The target is a DUF3347 domain-containing protein from Flavobacteriaceae, possibly a single domain of it: MRKTILTFLFVTCCISMNAQSTIDRATIKSSPDQVAEFCMEDIKLLSENFNQITDKQVKALYNLFEIKYTALSKDLTEKELTDLTNSIKERTKIVLGDDLYIEVSQNQDLFYRITGLAYLAQE

The starting design is a 77-residue minibinder: QREEERRELREEFERYLERAMARLEEFIEEVEEEAAGGERSEEEREQDIAIMLVFILDIFLYFAIYMRRAEELEERE

Folding the sequences together gives this model.
């Protein structure tokens, strides 16, 4: 029983570690038909870490993430990517409100993933 | 052919716009149903308005991306 539970937790942790990692941009570019799945992964991670997020906020965030992954599937200049991530940051703050946004921003890996900031650092 | 690429880009934007407008309409209907139900604080109203604004701003963000892509197609010859 305990060994089976530990094995399941280990596999779950490995999957969660990959799911919390920023989705590789090459993967996004090669899978433009999977934007909805990428968006739902971002929503799942956010909801697992912050259970006070409302259904209305989830709907608004999904729309932001759809724009993010759609744009990332294309060839963007560094300026375009910077403008995109700044826009997503600003709108995420509006959707979450100041207090929750601060809490989310303290989870740096998740924050970098959902705003797209991780892609500015990759090259 | 560049005309094919322009058509595909336009159709992609039109599909996005259709989805985005449908989402905004559904959100407005949800807010209106809640208002008719009579249990809404001023904070909830302000949040609903802010979120509706974000839905609208998102359409403009996508439009800006579309326009930049259209300009790139024109510059390539």
């Amino acid at each position: 029983m305990r060994k089976t539970i530990l094995t399941f937790l280990f596999v779950t942790c490995c999957i969660s570690m990959n799911a919390q990692s920023t989705i590789d941009r090459a993967t996004i570019k090669s899978s433009p038909d999977q934007v909805a799945e990428f968006c739902m992964e971002d929503i799942k991670l956010l909801s697992e870490n912050f259970n006070q997020i409302t259904d209305k906020q989830v709907k608004a965030l999904y729309n932001l993430f759809e724009i993010k992954y759609t744009a990332l599937s294309k060839d963007l200049t560094e300026k375009e990517l910077t403008d995109l991530t700044n826009s997503i940051k600003e709108r995420t703050k509006i959707v979450l409100g100041d207090d929750l946004y601060i809490e989310v921003s303290q989870n740096q890996d998740l924050f970098y993933r959902i705003t797209g900031l991780a892609y500015l650092a990759q090259e | 052919q560049r005309e094919e690429e322009r058509r595909e880009l336009r159709e992609e934007f039109e599909r996005y716009l259709e989805r985005a407008m449908a989402r905004l309409e559904e959100f407005i209907e949800e807010v209106e149903e809640e208002a008719a139900g009579g249990e809404r604080s001023e904070e909830e109203r302000e949040q609903d308005i802010a979120i509706m604004l974000v839905f609208i701003l998102d359409i403009f963000l996508y439009f800006a991306i579309y326009m930049r892509r259209a300009e790139e197609l024109e510059e390539r010859e």

The site is mostly helical. Target residues A60, L64, I67, I94 and V95 offer nonpolar surface, alongside polar N63 and the charges of K56, K59, E66, K74, E80 and R91. The binder's helix 1 meets it largely through salt bridges, while helix 2 supplies most of the nonpolar contacts. Below, target residues are always identified as such, and all others belong to the binder.

Structures and outcomes alike are computed rather than measured, with binding predicted from how a model scores the interface. Each trial alters the parent, the best design so far, and is compared with it.

Trial 1 makes the substitutions R23->K and E72->Q. In helix 1, R23 rests against target Y62, hydrogen-bonds to target N63 and forms a salt bridge with target E66. In helix 2, E72 sits near the like charge of target E80. The variant ranks about level with the parent, which is kept. Lysine preserves both polar contacts, and glutamine hydrogen-bonds to the backbone of target D75. Relief of repulsion may be offset by losses elsewhere, including the bridge from E12 to target K74.

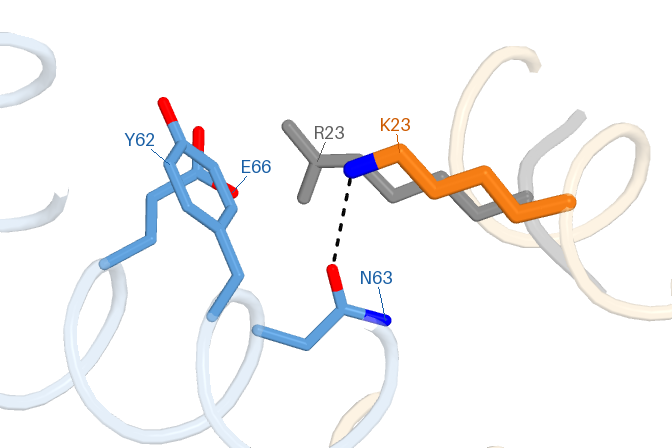
R23->K beside target Y62, N63 and E66, with the old side chain gray, the new one orange and target residues blue. In every panel, a dashed line is a polar contact in that particular model; the description keeps to bonds found in a majority of the models.

Trial 2 pairs V31->W in helix 1 with V54->W in helix 2. V31 only grazes target K56, whereas V54 nestles against target R91, I94 and V95. These changes are predicted to weaken binding greatly, and the model cannot place the binder reliably. Tryptophan may be too large for the space at position 54, though either substitution could be responsible.

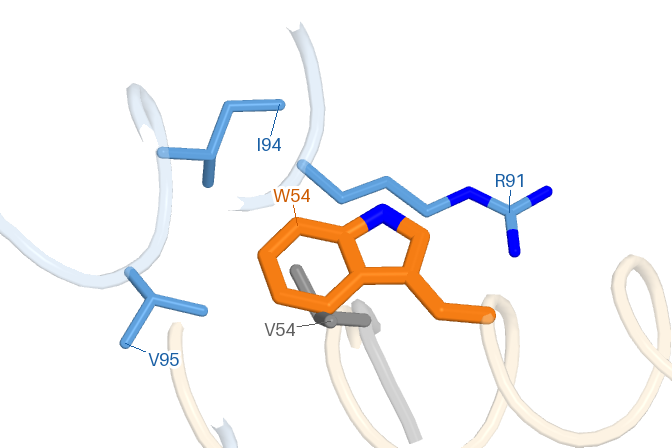
V54->W with target R91, I94 and V95.

Trial 3 changes the middle of helix 2 with F55->I and D58->H. F55 lies across target K59, A60 and N63. D58 touches target L64 and I67, hydrogen-bonds to target N63 and pairs with the charge of target R91. The result ranks far worse. Isoleucine retains only target N63, while histidine touches target L64, I67 and R91 without a salt bridge. Losing a broad aromatic face and a complementary charge together is a plausible cause.

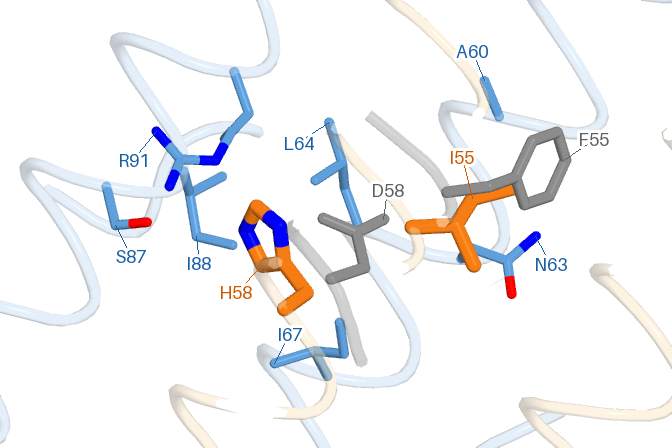
F55->I and D58->H among target A60, N63, L64, I67 and R91.

Trial 4 introduces E30->R and D48->P. E30, on helix 1, touches target K56 and bridges to target K59, while D48, on helix 2, bridges to target K56. The combination is expected to hurt badly, and no dependable bound structure emerges. Arginine probably meets repulsion from the two lysines, and proline both removes an acid and may distort the helix.

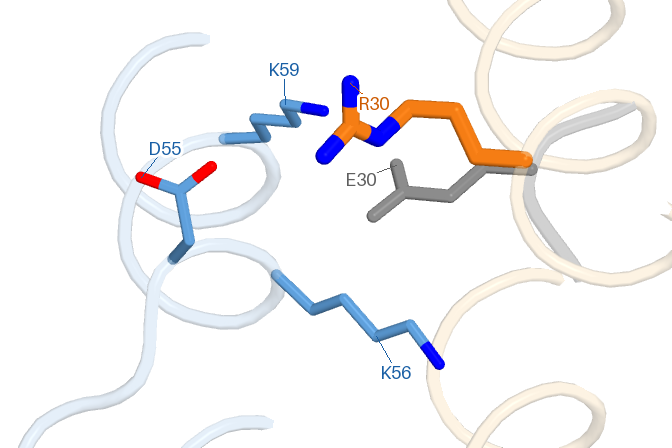
E30->R, overlaid on the parent's pose, near target D55, K56 and K59.

Trial 5 tests I51->L and L61->V, both in helix 2. I51 contacts target K56 and Q57, and L61 spans target I67, S87 and R91. By the score, this variant is inferior. L51 trades target Q57 for target V95, and V61 reaches only target R91. Valine may be too short to cover the same surface, although the reshaped side chain at position 51 could also contribute.

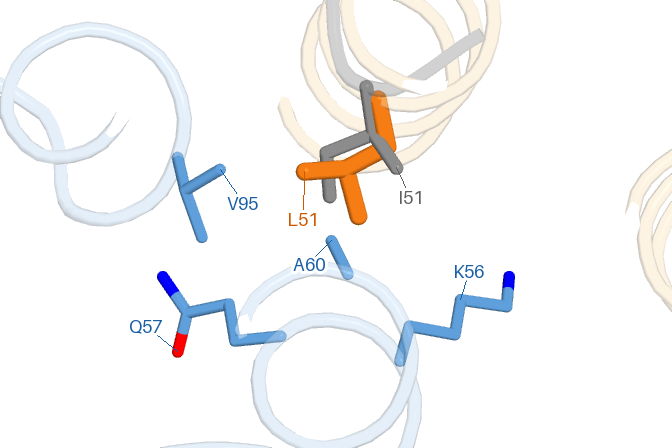
I51->L with target K56, Q57, A60 and V95.

Trial 6 combines I51->Q with I65->F. I51 lies against target K56 and Q57, while I65, farther along helix 2, brushes target I67, A71 and L84. Binding is predicted to diminish sharply. The modelled placement is too uncertain to show new contacts, but added polarity at position 51 or crowding at position 65 could be the reason.

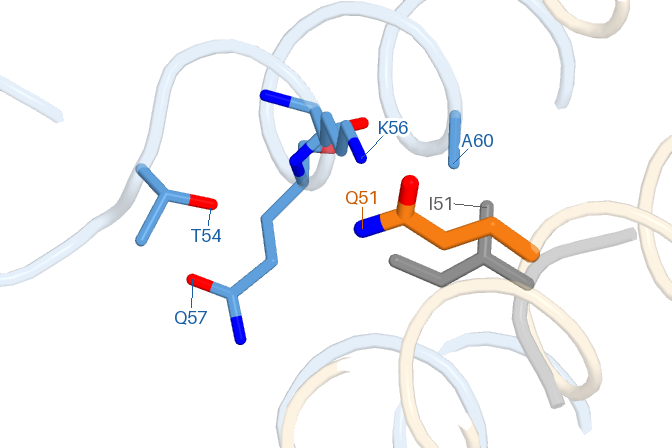
I51->Q with target T54, K56, Q57 and A60.

Trial 7 makes D58->Y and I65->N, replacing the acid paired with target R91 and the isoleucine that skims target I67, A71 and L84. It ranks much worse, with no clear binding arrangement. A likely explanation is that tyrosine puts an uncharged ring where a small acid fits, and asparagine, a poor helix former, may add to the cost.

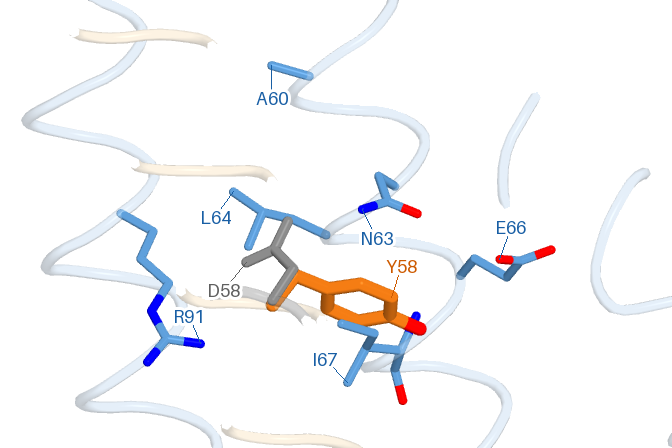
D58->Y, overlaid on the parent's pose, among target N63, L64, I67 and R91.

Trial 8 brings in V31->E and D58->L. V31 is at the fringe of target K56, and D58 sits among target N63, L64, I67 and R91. The pair is expected to hurt severely, and the binder's position is again unresolved. Leucine might suit the nonpolar neighbors, but it cannot balance the arginine's charge. Three different replacements of D58 now accompany large losses, which suggests that the aspartate matters, though none is tested alone.

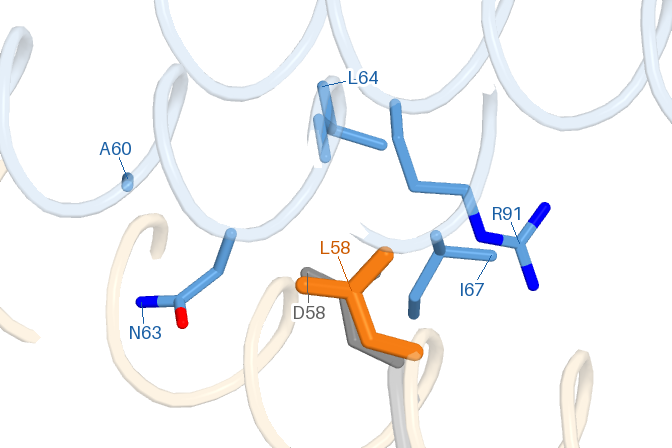
D58->L among target A60, N63, L64, I67 and R91.

Trial 9, still working from the starting design, applies Y16->F and R68->N. Y16 in helix 1 leans on target I67, and R68 in helix 2 forms a salt bridge with target E80. This variant is predicted to strengthen binding, so it becomes the parent. F16 touches target E66 as well as target I67. N68 hardly reaches target E80, and the neighboring R69 takes over the bridge. Broader ring contact or less crowding of positive charge may help, but the two effects cannot be separated.

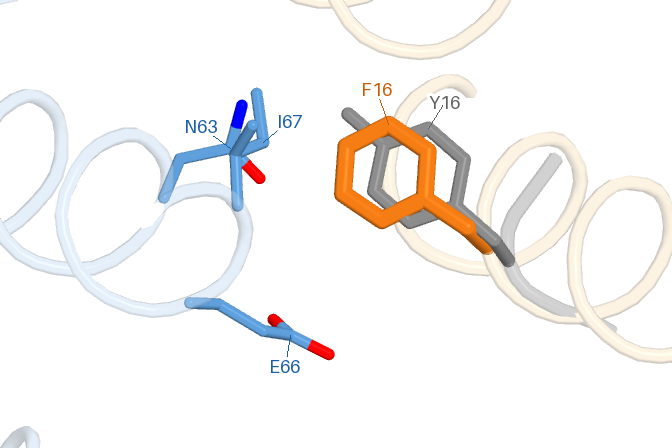
Y16->F with target N63, E66 and I67.

Trial 10 tries R40->E and N68->H. R40, in the loop between the helices, lies near the like charge of target K56, and N68 has only marginal contact with target E80. The variant ranks worse and is dropped. E40 makes no lasting contact. H68 hydrogen-bonds to target E80, while R69 loses its bridge there. The contacts give no firm explanation, but they show that removing a repulsion and adding a hydrogen bond need not improve a prediction.

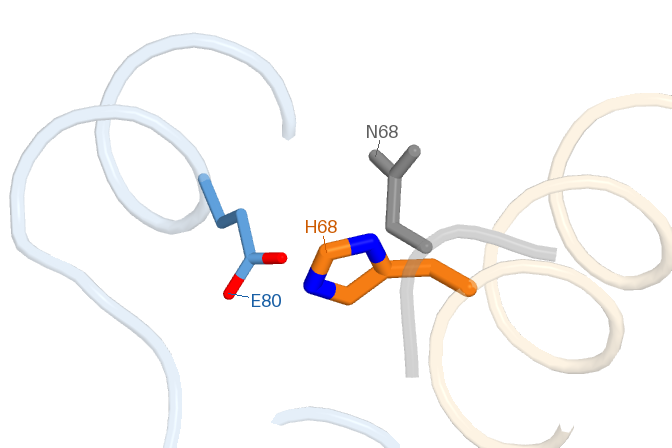
N68->H beside target E80.

Trial 11 joins V31->T to I51->R. V31 scarcely meets target K56, while I51 presses against target K56 and Q57. The outcome is far inferior by the score, and there is no trustworthy complex to inspect. Arginine would bring positive charge close to the target's lysine. Taken with the glutamine and leucine variants, this hints that position 51 favors both the nonpolar character and the shape of isoleucine.

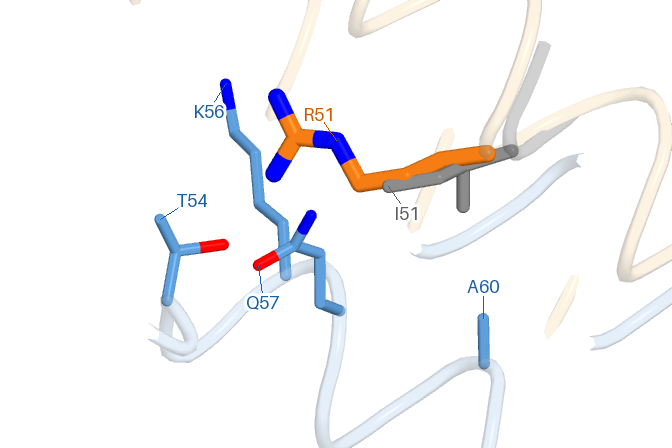
I51->R, overlaid on the parent's pose, near target T54, K56, Q57 and A60.

Trial 12 makes F16->Y and R69->A. F16 contacts target E66 and I67. R69 lies along target K74, hydrogen-bonds to the backbone of target D75 and bridges to target E80. Predicted binding is about the same, and the parent stays. Tyrosine keeps both ring contacts, while alanine only grazes target K74. New contacts from I65 to target K74 and from N68 to target E80 may compensate. Either ring seems acceptable at position 16, and the R69 bridge appears dispensable here.

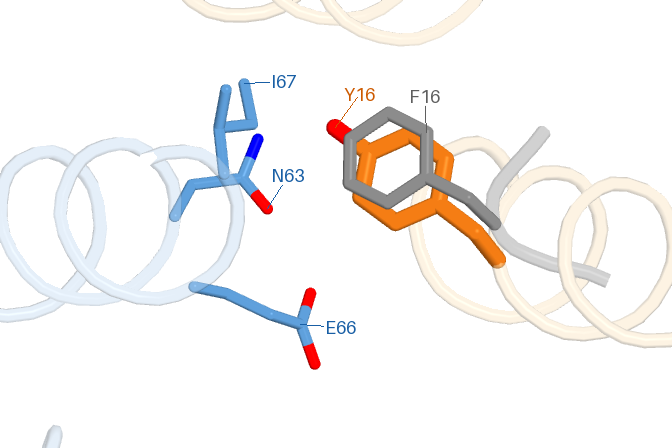
F16->Y with target N63, E66 and I67.

Trial 13 tests Y62->M and E75->A in helix 2. Y62 covers target I67 and T70, whereas E75 has no consistent partner. The ranking scarcely moves, so neither substitution is kept. Methionine touches the same two target residues, and A75 stays out of the interface. Position 62 probably needs nonpolar reach more than an aromatic ring.

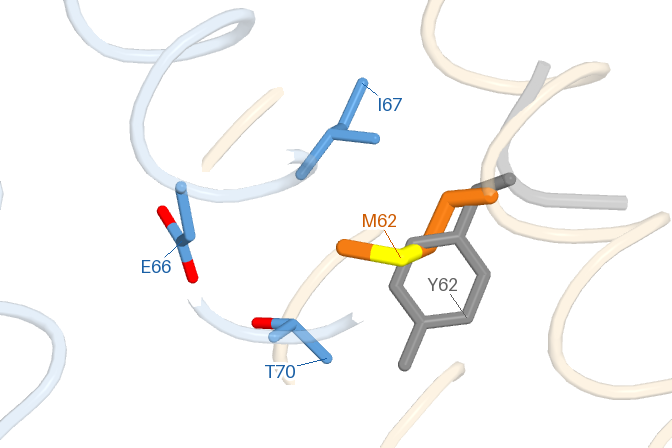
Y62->M with target E66, I67 and T70.

Trial 14 introduces R2->P and Q47->H. R2, at the start of helix 1, makes no stable target contact, and Q47 in helix 2 lightly touches target T54 and Q57. Together they are predicted to boost binding, and both pass into the new parent. H47 hydrogen-bonds to the backbone of target I94 and V95, and I51 shifts from target K56 and Q57 onto target V95. This added anchoring is the likelier reason, since P2 remains off the interface, but an effect of proline on the helix's start is not excluded.

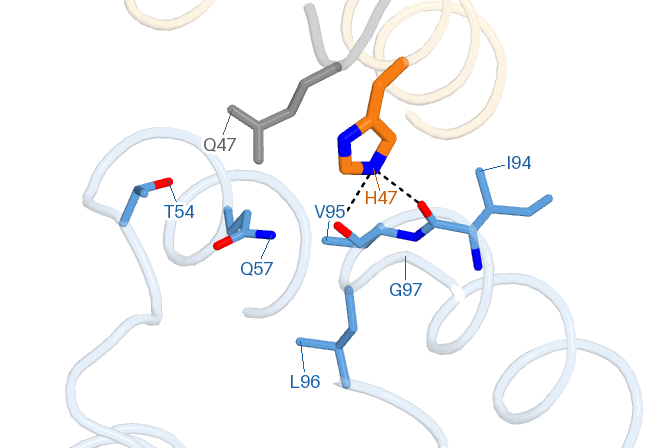
Q47->H with target T54, Q57, I94 and V95.

Trial 15 pairs E12->D with A50->V. E12 in helix 1 bridges to target K74, and A50 in helix 2 just reaches target I94. The changes are predicted to weaken binding and are discarded. D12 loses the bridge, presumably because it is one carbon shorter, and valine gains no firmer contact. The bridge may not be the whole explanation, since it also disappears in trial 1 without a net cost.

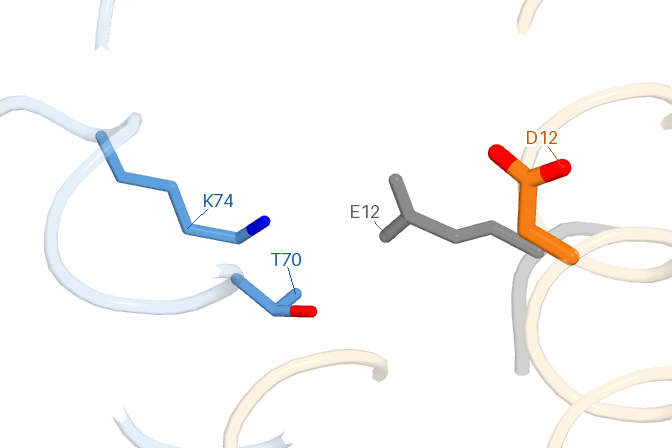
E12->D near target T70 and K74.

Trial 16 applies E26->D and L57->D. E26 in helix 1 rests against target K59, and L57 in helix 2 hydrogen-bonds through its backbone to target R91. The pair is expected neither to help nor to hurt, leaving the parent in place. Both contacts survive. A backbone bond does not require a particular side chain, which may explain why position 57 tolerates such different chemistry.

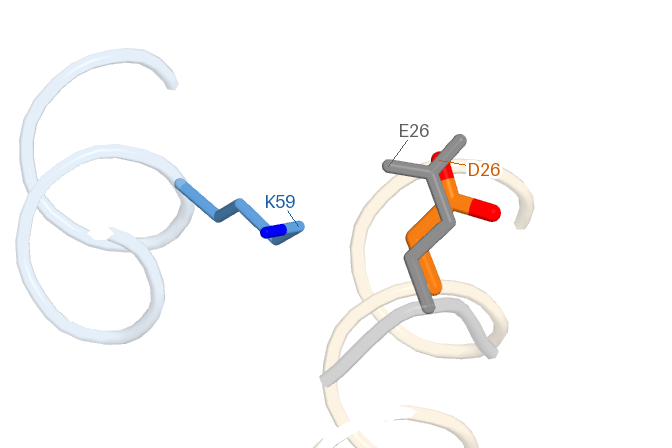
E26->D beside target K59.

Trial 17 combines L9->W and R69->N. L9 in helix 1 makes glancing contact with target K74, while R69 lies against that lysine and bridges to target E80. This variant ranks worse than the parent. Tryptophan settles onto target K74, but asparagine keeps little contact with it and loses the bridge. Because alanine at position 69 is tolerated in trial 12, the cost may instead come from tryptophan's bulk or asparagine's poor fit in a helix.

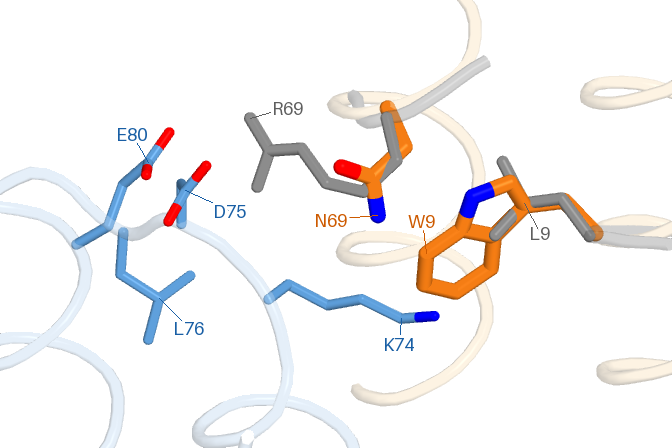
L9->W and R69->N with target K74, D75, L76 and E80.

The best design overall comes from trial 14 and carries R2->P, Y16->F, Q47->H and R68->N. It ranks better than the start, and its interface is predicted with confidence.

Its sequence is: QPEEERRELREEFERFLERAMARLEEFIEEVEEEAAGGERSEEEREHDIAIMLVFILDIFLYFAIYMNRAEELEERE

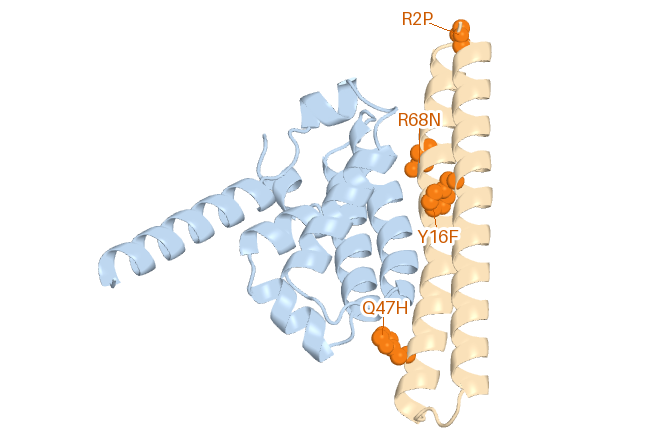
The whole final complex, with the target pale blue, the binder pale orange and side chains that differ from the start as orange spheres.

Against this target, the predictions favor a closely fitted nonpolar face on helix 2: I51 on target V95, V54 on target R91 and I94, F55 across target K59, A60 and N63, and L61 on target I67 and R91. Within that face they favor a small acid, D58, opposite target R91, and at its edge a histidine at position 47 that reaches the target's backbone. Because substitutions come in pairs, each single preference is an inference.

Around this core, the favored design matches charges, with E30, E34 and D48 facing target K56 and K59, R19 and R23 facing target E66, and E12 reaching target K74. There appears to be room for phenylalanine or tyrosine at position 16, lysine at 23 and methionine at 62. The predictions argue against replacing D58, putting polar side chains at 51, enlarging 54, shrinking 55 or 61, adding positive charge opposite the target's K56 and K59, or placing proline within helix 2.